Substitutions in a minibinder against archaeoflavoprotein AfpA

The target is archaeoflavoprotein AfpA from the Asgard group.

Target sequence: MALKICWGITGAGDYLLETFNVMKEVKQKFNAKITVIISEQGVFVLKWYKMLDDIKTEFEDVRIEKGPNIPFIVGPLQTGAYKFFFVSPLSGNSTAKAAYGIADSLITNAIAQTMKGGIPVYVYPVDQKAGEFTTILPDGKKLNLKSRKLDLEIVEKLRKMEGIFILSHPNEIIKVVEELI

Starting minibinder, 70 residues: QRPYDRKAEDFSLEELIDLLKMAKKSVEKFNLKDFQKRLKIDPDDLKDPEAREKFASIVRSFVPVANYLD

Co-folded model of the target and the binder:
Amino acid sequence: MALKICWGITGAGDYLLETFNVMKEVKQKFNAKITVIISEQGVFVLKWYKMLDDIKTEFEDVRIEKGPNIPFIVGPLQTGAYKFFFVSPLSGNSTAKAAYGIADSLITNAIAQTMKGGIPVYVYPVDQKAGEFTTILPDGKKLNLKSRKLDLEIVEKLRKMEGIFILSHPNEIIKVVEELI
Amino acid sequence: QRPYDRKAEDFSLEELIDLLKMAKKSVEKFNLKDFQKRLKIDPDDLKDPEAREKFASIVRSFVPVANYLD
Repeated sequence: MALKICWGITGAGDYLLETFNVMKEVKQKFNAKITVIISEQGVFVLKWYKMLDDIKTEFEDVRIEKGPNIPFIVGPLQTGAYKFFFVSPLSGNSTAKAAYGIADSLITNAIAQTMKGGIPVYVYPVDQKAGEFTTILPDGKKLNLKSRKLDLEIVEKLRKMEGIFILSHPNEIIKVVEELI
Repeated sequence: QRPYDRKAEDFSLEELIDLLKMAKKSVEKFNLKDFQKRLKIDPDDLKDPEAREKFASIVRSFVPVANYLD
């Protein structure tokens, strides 16, 4: 029987390439059938990094968010049609929505309904570590930013929820698959 | 941790226009009028490589914002 995996991508770049490489390895090593679901902001980020076409070439089943229940994916997820549901990267905004039960996007709805079905969800929240980073404003000036204490607290709230498993690194995905298949 | 950041030369003109439209849509949701002036697309400017790099820089500035819009 084919191993079916769903991979959710939200609008963040952190470990995006690493997750892509891990999912390619999982597909090849385990003959997995991987359905990729991509949030609206995930599409923007993937296009900026020139990765959207690479994902569509590598994975035959790629579905782009049109609404919180469009395209069709939530029913199969919550009934266990997919052995694994991985969301990496999980944006800071989606992490907050998941932690507080807001399910108004495709991926946050998929997380909520999968958990209600008793099916575990594995997520990599990008805002889980304290740190500083530099961004470039439109006028070319640099801006130093740091993680908020609130962001870390939200991740800890999510960690305590039943049915959610926090990945500290996307490389853990292959270990999860190895151990549980 | 993040993929290699891109430059204007990595995109066709149509790809940059598409990315600018996506970035502009995000700005319109927040009604940031002063910021919207910086996203004005002038088709004649898109023939100039320096203008293309400026537009790519604008798109790049919205990539980390996606984390808070998703």

All structures and binding outcomes described here come from prediction rather than measurement.

The modeled complex suggests that N67D, in binder helix 4, loosens binding relative to the starting design, which is the initial incumbent. Binder Asn67 hydrogen-bonds to the backbone of target Gly11, Gly92 and Asn93, and also to target Asp127. Aspartate keeps the backbone bonds but puts a negative charge beside Asp127 in place of a hydrogen bond. That repulsion probably outweighs the new bonds made by binder Tyr68 and Asp70. Asn67 stays.

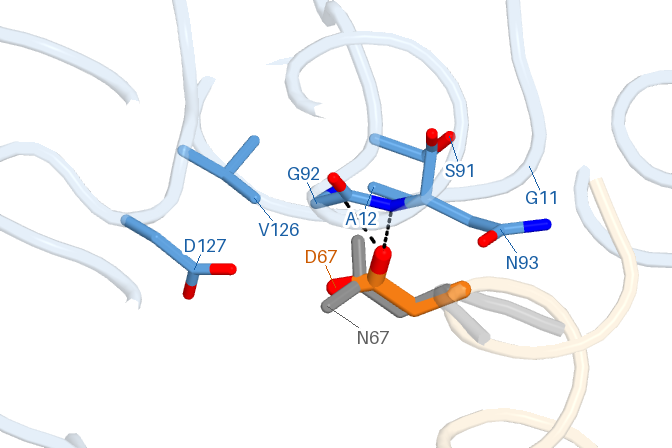
N67D, with the old side chain in gray, the new one in orange and target residues, including Gly92, Asn93 and Asp127, in blue. Dashes in these pictures mark polar contacts in a single prediction; the text counts only contacts that most of the models share.

With V63S, also in helix 4, the binder is predicted to underperform the incumbent by a wide margin. Binder Val63 sits against the aromatic rings of target Phe44, Trp48 and Tyr49. The serine variant cannot be placed reliably on the target, so its contacts are unknown, but a small polar side chain is plausibly a poor cover for this hydrophobic patch. Valine is retained.

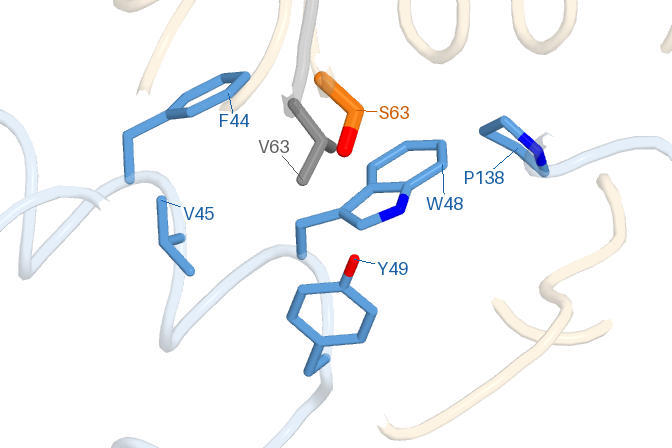
V63S beside target Phe44, Val45, Trp48 and Tyr49.

In silico, the Y4R variant's affinity improves over the incumbent's. Position 4 lies in the binder's N-terminal loop, where tyrosine and arginine alike only graze target Tyr49. Next door, binder Asp5 loses its hydrogen bond to target Trp48, so the contacts do not explain the gain. Y4R is carried forward.

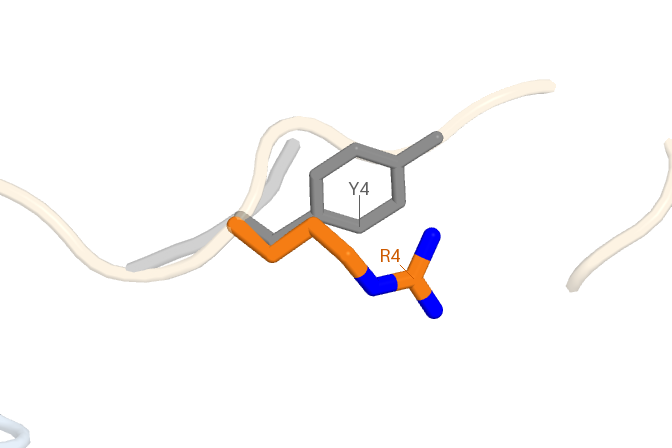
Y4R, with no target residue near enough to be drawn.

Modeling suggests that I58V leaves binding about where the incumbent has it. Binder Ile58, in helix 4, rests against target Pro138, and valine, shorter by a carbon, hardly reaches it. Close packing from this position appears to contribute little. The substitution is not adopted.

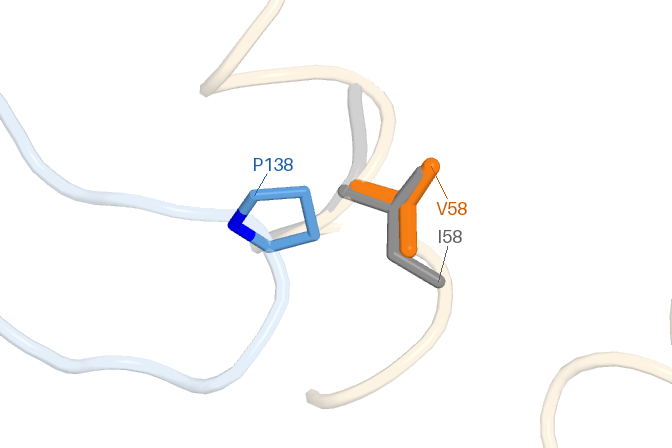
I58V next to target Pro138.

Assessed computationally, the S57N variant performs like the incumbent. Binder Ser57, in helix 4, only brushes the target loop from Ile136 to Pro138, whereas the larger asparagine settles against Ile136 and Pro138. The added contact brings no evident benefit, perhaps because a polar amide gains little from nonpolar neighbors. Serine stays.

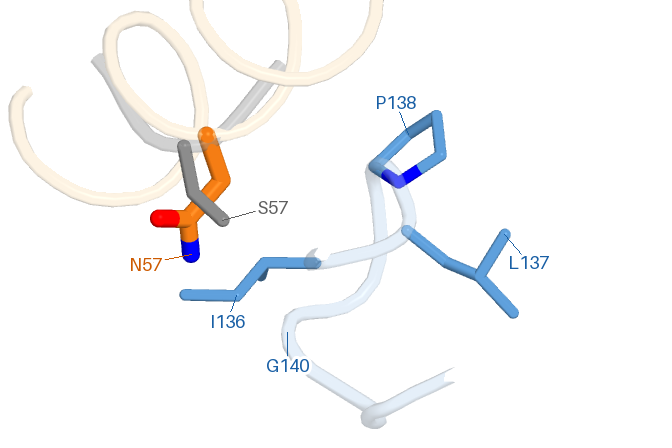
S57N alongside target Ile136, Leu137 and Pro138.

The computed affinity of the D70H variant declines relative to the incumbent's. In the incumbent, the binder's C-terminal Asp70 makes only glancing contact with target Gln41, Asn93, Ser94, Lys97 and Ser105. Histidine lies against Gln41, and its backbone hydrogen-bonds to target Ser91 and Ser94. These closer contacts do not account for the decline, and the variant is dropped.

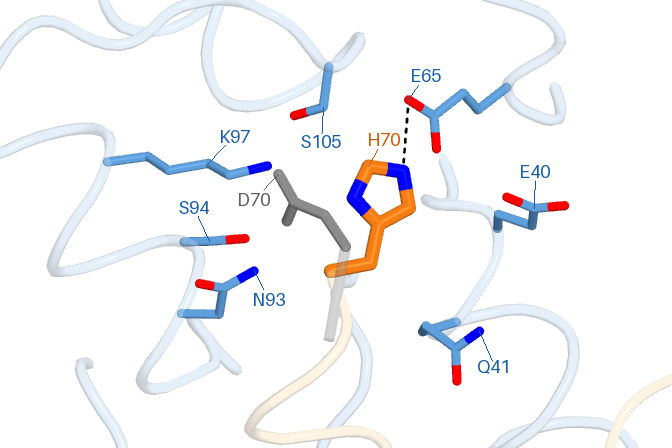
D70H among target Gln41, Asn93, Ser94 and Lys97.

The modeled complex indicates that F11Y weakens binding compared with the incumbent. Binder Phe11, in the loop before helix 1, lies against target Trp48 and Lys50. Tyrosine preserves that arrangement and adds a hydrogen bond to the Trp48 backbone. The contacts offer no clear cause, though taking a hydroxyl out of water can cost more than its new bond returns. Phenylalanine is kept.

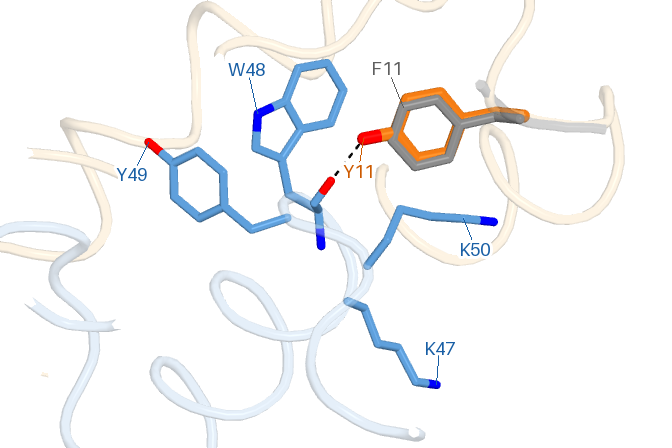
F11Y with target Lys47, Trp48, Tyr49 and Lys50.

With D70N, the binder is predicted to fall far short of the incumbent. Asparagine has nearly the shape of binder Asp70 without its charge, yet the prediction no longer settles on a credible complex. The aspartate's light contacts around target Asn93, Ser94 and Lys97 give little warning of so large an effect. The incumbent stands.

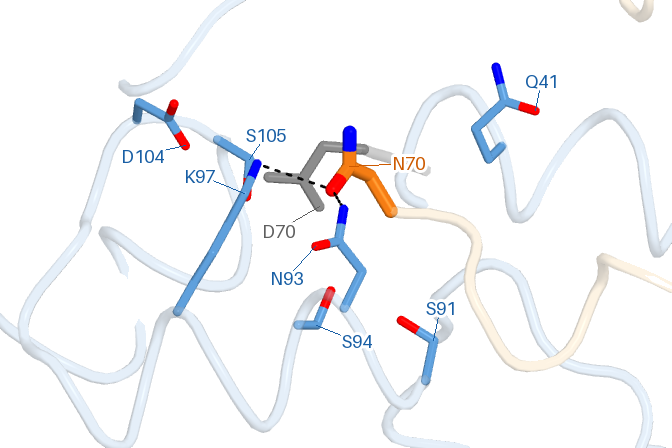
D70N near target Gln41, Asn93, Ser94 and Lys97.

In silico, the D70Q variant's affinity drops sharply from the incumbent's. Glutamine puts a longer neutral amide at the binder's C-terminus, where aspartate only skims the target, and there is no dependable complex from which to read new contacts. Both amides therefore fare badly here, although that alone does not show that a negative charge is required. Asp70 remains.

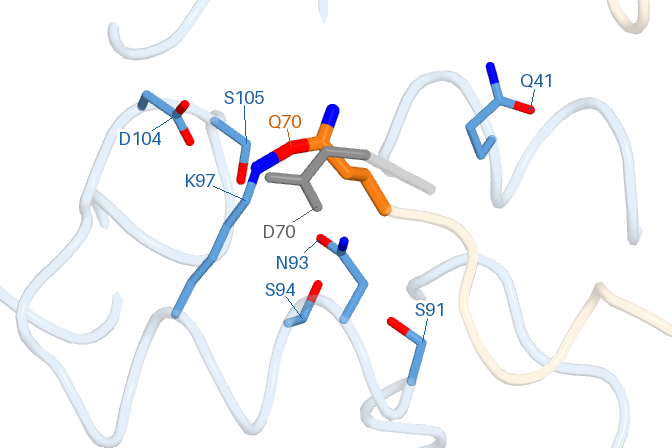
D70Q near target Asn93, Ser94, Lys97 and Ser105.

Modeling suggests that N67L greatly loosens binding versus the incumbent. Binder Asn67 occupies a polar site, bonding to target Asp127 and to backbone groups at Gly11, Gly92 and Asn93. Leucine is similar in size, but its side chain cannot form hydrogen bonds, and the variant has no trustworthy placement. It would likely leave polar target groups without partners. The substitution is discarded.

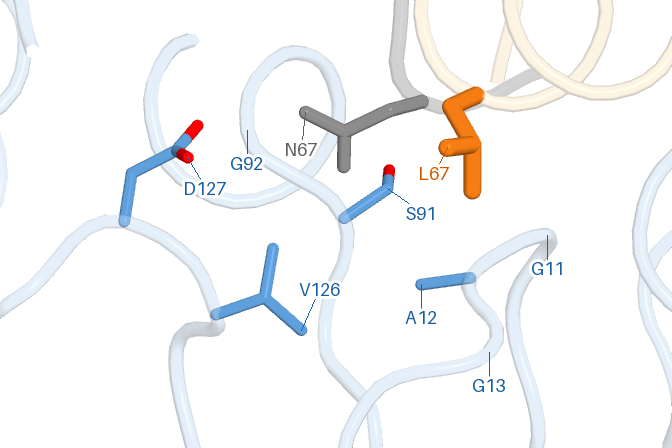
N67L with target Gly11, Ser91, Gly92 and Asp127.

The binder carrying A23L is predicted to outperform the incumbent. Binder Ala23, in helix 1, contacts target Phe44, while the larger leucine has no consistent contact with the target in this model. Elsewhere, binder Ser26 gains a hydrogen bond to target Gln41, binder Lys29 forms a salt bridge with target Glu40, and binder Asp5 regains its bond to target Trp48, although binder Val63 loses touch with Phe44. The benefit may be indirect, with leucine adjusting how helix 1 sits. A23L joins Y4R in the incumbent.

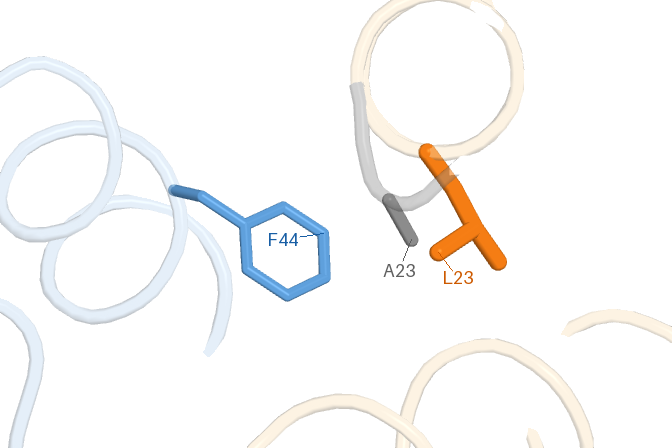
A23L beside target Phe44.

The F11I variant's computed affinity falls below the incumbent's. Isoleucine still meets target Trp48 but gives up the phenylalanine's contact with target Lys50. The surrounding binder loop changes too: Asp10 loses its backbone hydrogen bond to Lys50, and Arg6 loses its bond to the target Tyr49 backbone and lies near the like charge of Lys50. Binder Asp5 gains packing against Trp48, but the flat ring seems to support this loop better than a branched side chain does. Phe11 stays.

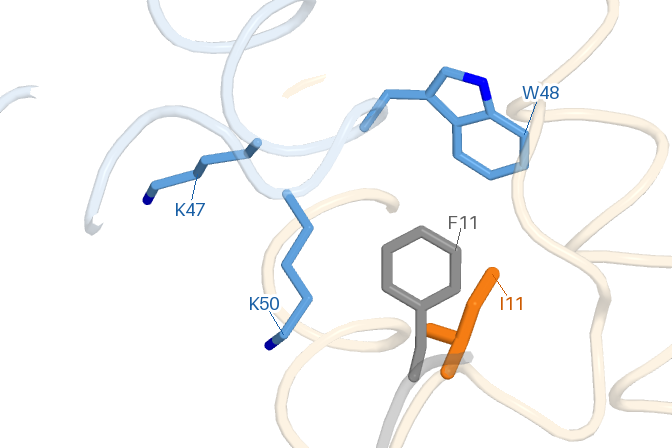
F11I with target Lys47, Trp48 and Lys50.

The modeled complex points to looser binding for N67Q than for the incumbent. Glutamine retains the bonds to the backbone of target Gly11, Gly92 and Asn93, but the bond to target Asp127 disappears. Binder Ala66 and Asp70 also stop packing against Gly11, and new contacts elsewhere, such as binder Pro64 with target Thr135, do not make up the difference. The extra methylene probably carries the amide out of position, so Asn67 is kept.

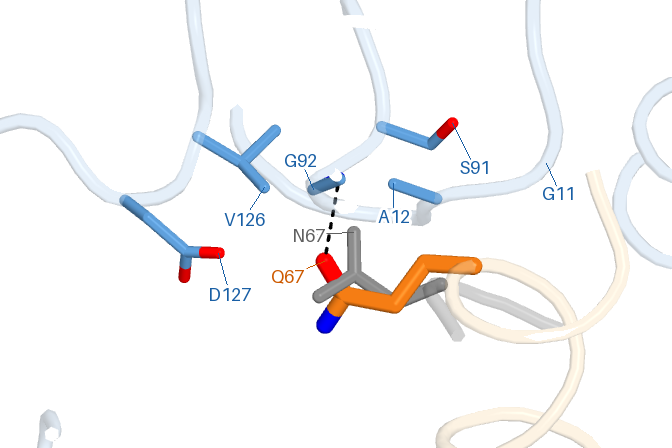
N67Q among target Gly11, Ser91, Gly92 and Asp127.

Assessed by prediction, the S61N variant outperforms the incumbent. Binder Ser61, in helix 4, touches target Leu137 and Pro138, and asparagine keeps only the Pro138 contact. Meanwhile binder Leu23 comes to rest on target Phe44 and binder Ala56 on target Trp48, while the hydrogen bond from binder Asp5 to Trp48 is lost. Better coverage of these aromatic residues may explain the gain. S61N is carried forward with Y4R and A23L.

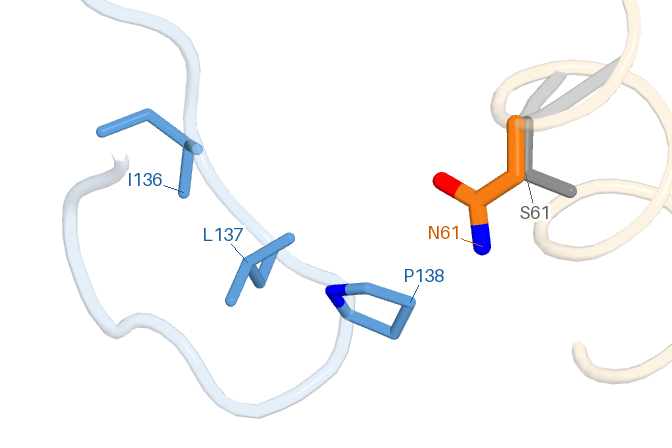
S61N beside target Ile136, Leu137 and Pro138.

In silico, the R2P variant's affinity is on par with the incumbent's. Binder Arg2, in the N-terminal loop, lies along target Gly13 and Asp14, and proline reaches only Gly13. Binder Gln1 gains a backbone hydrogen bond to Asp14 and binder Pro3 gains contact with target Leu17, which may offset the loss. Arginine is retained.

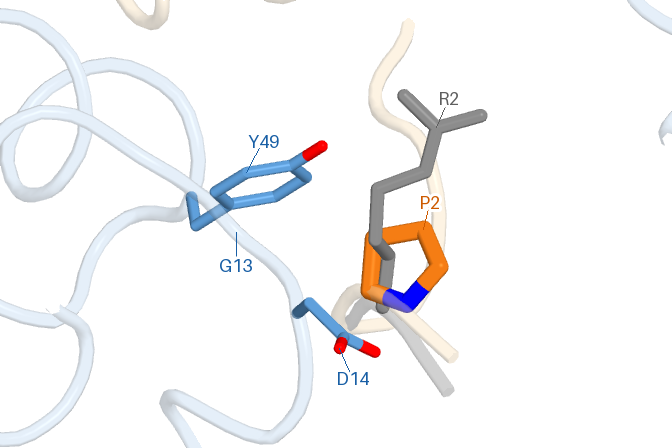
R2P with target Gly13, Asp14 and Tyr49.

Modeling suggests that F11D leaves binding much weaker than the incumbent's. The substitution replaces the binder ring that rests on target Trp48 and Lys50 with a short carboxylate, and no reliable bound arrangement emerges. Any attraction to the lysine apparently cannot stand in for nonpolar packing. The variant is set aside.

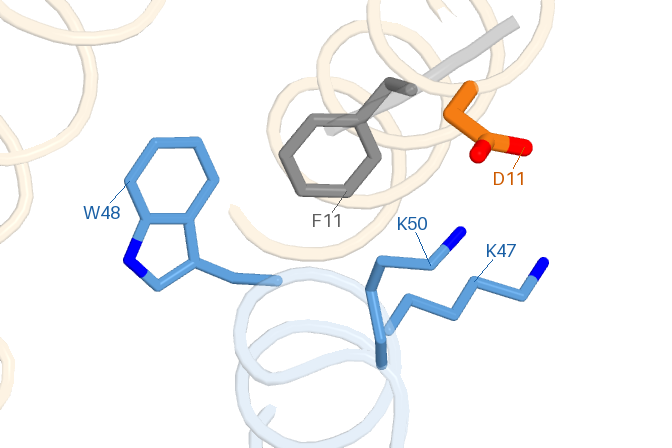
F11D overlaid on the incumbent's pose, with target Lys47, Trp48 and Lys50.

With D70S, the binder is expected to perform like the incumbent. In the current incumbent, binder Asp70 is closely engaged, touching target Thr10 and Gln41 and hydrogen-bonding to target Gly11, Ser39 and Ser94, though it sits near the like charge of target Glu65. Serine makes only faint contacts, and the salt bridge from binder Lys25 to target Glu40 is also lost. Relief of repulsion might balance these losses, but the other neutral replacements fare worse in an earlier incumbent, so charge alone cannot explain this position. Asp70 stays.

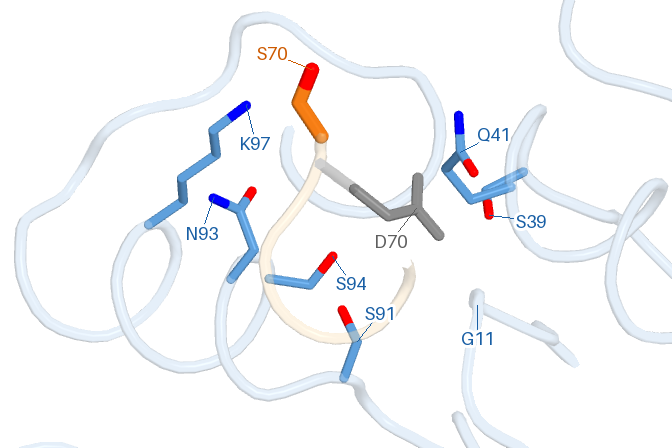
D70S among target Gly11, Ser39, Gln41 and Ser94.

The computed affinity of the Y68F variant roughly matches the incumbent's. Binder Tyr68, in helix 4, is only just in reach of target Asn93 and Asp127, and phenylalanine keeps a marginal contact with Asn93. Binder Asp70 also loses its packing against target Thr10. The tyrosine hydroxyl seems dispensable, but removing it brings no advantage and the incumbent is unchanged.

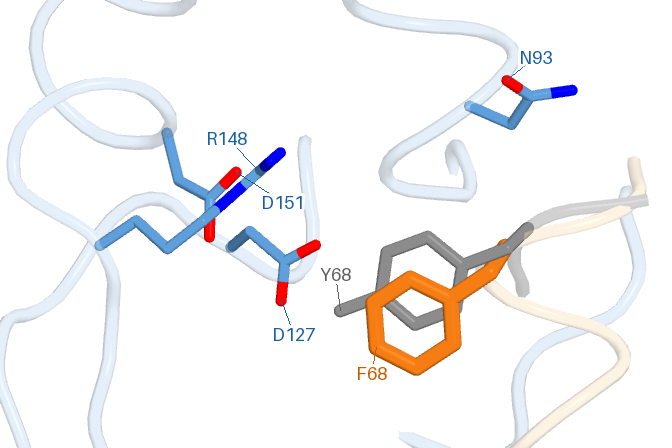
Y68F with target Asn93, Asp127, Arg148 and Asp151.

The best design overall combines Y4R, A23L and S61N. It is predicted to be a far better binder than the starting design, and its interface is modeled with confidence.

Final sequence: QRPRDRKAEDFSLEELIDLLKMLKKSVEKFNLKDFQKRLKIDPDDLKDPEAREKFASIVRNFVPVANYLD

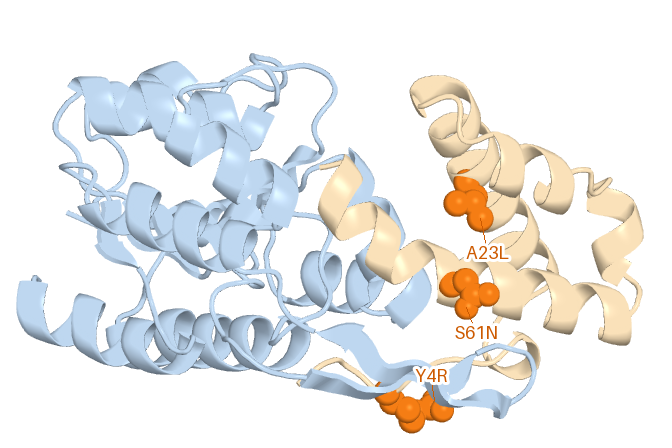
The whole final complex, with the target in pale blue, the binder in pale orange and the side chains changed by Y4R, A23L and S61N as orange spheres.

The predictions favor a binder that covers target Phe44, Trp48 and Tyr49 with nonpolar side chains. Binder Val63 and Phe11 matter here, accompanied in the model by Leu19, Met22, Leu23, Val59 and Phe62. Position 63 does much better with valine than serine, and position 11 prefers a plain aromatic ring to tyrosine, isoleucine or, especially, aspartate. At the target's polar site around Gly11, Gly92 and Asp127, binder position 67 favors asparagine, a short neutral hydrogen-bond donor, over an acid, a longer amide or a hydrophobic residue. Helix 1 adds salt bridges, with acidic residues facing target Lys47 and Lys50 and lysines facing target Glu40, though no substitution tests these directly.

The predictions also favor arginine at binder position 4, leucine at 23 and asparagine at 61, none of which adds direct contact of its own when introduced. Positions 2, 57, 58 and 68 tolerate the substitutions tried without benefiting. At position 70, aspartate or serine is acceptable, while histidine and particularly asparagine and glutamine are best avoided.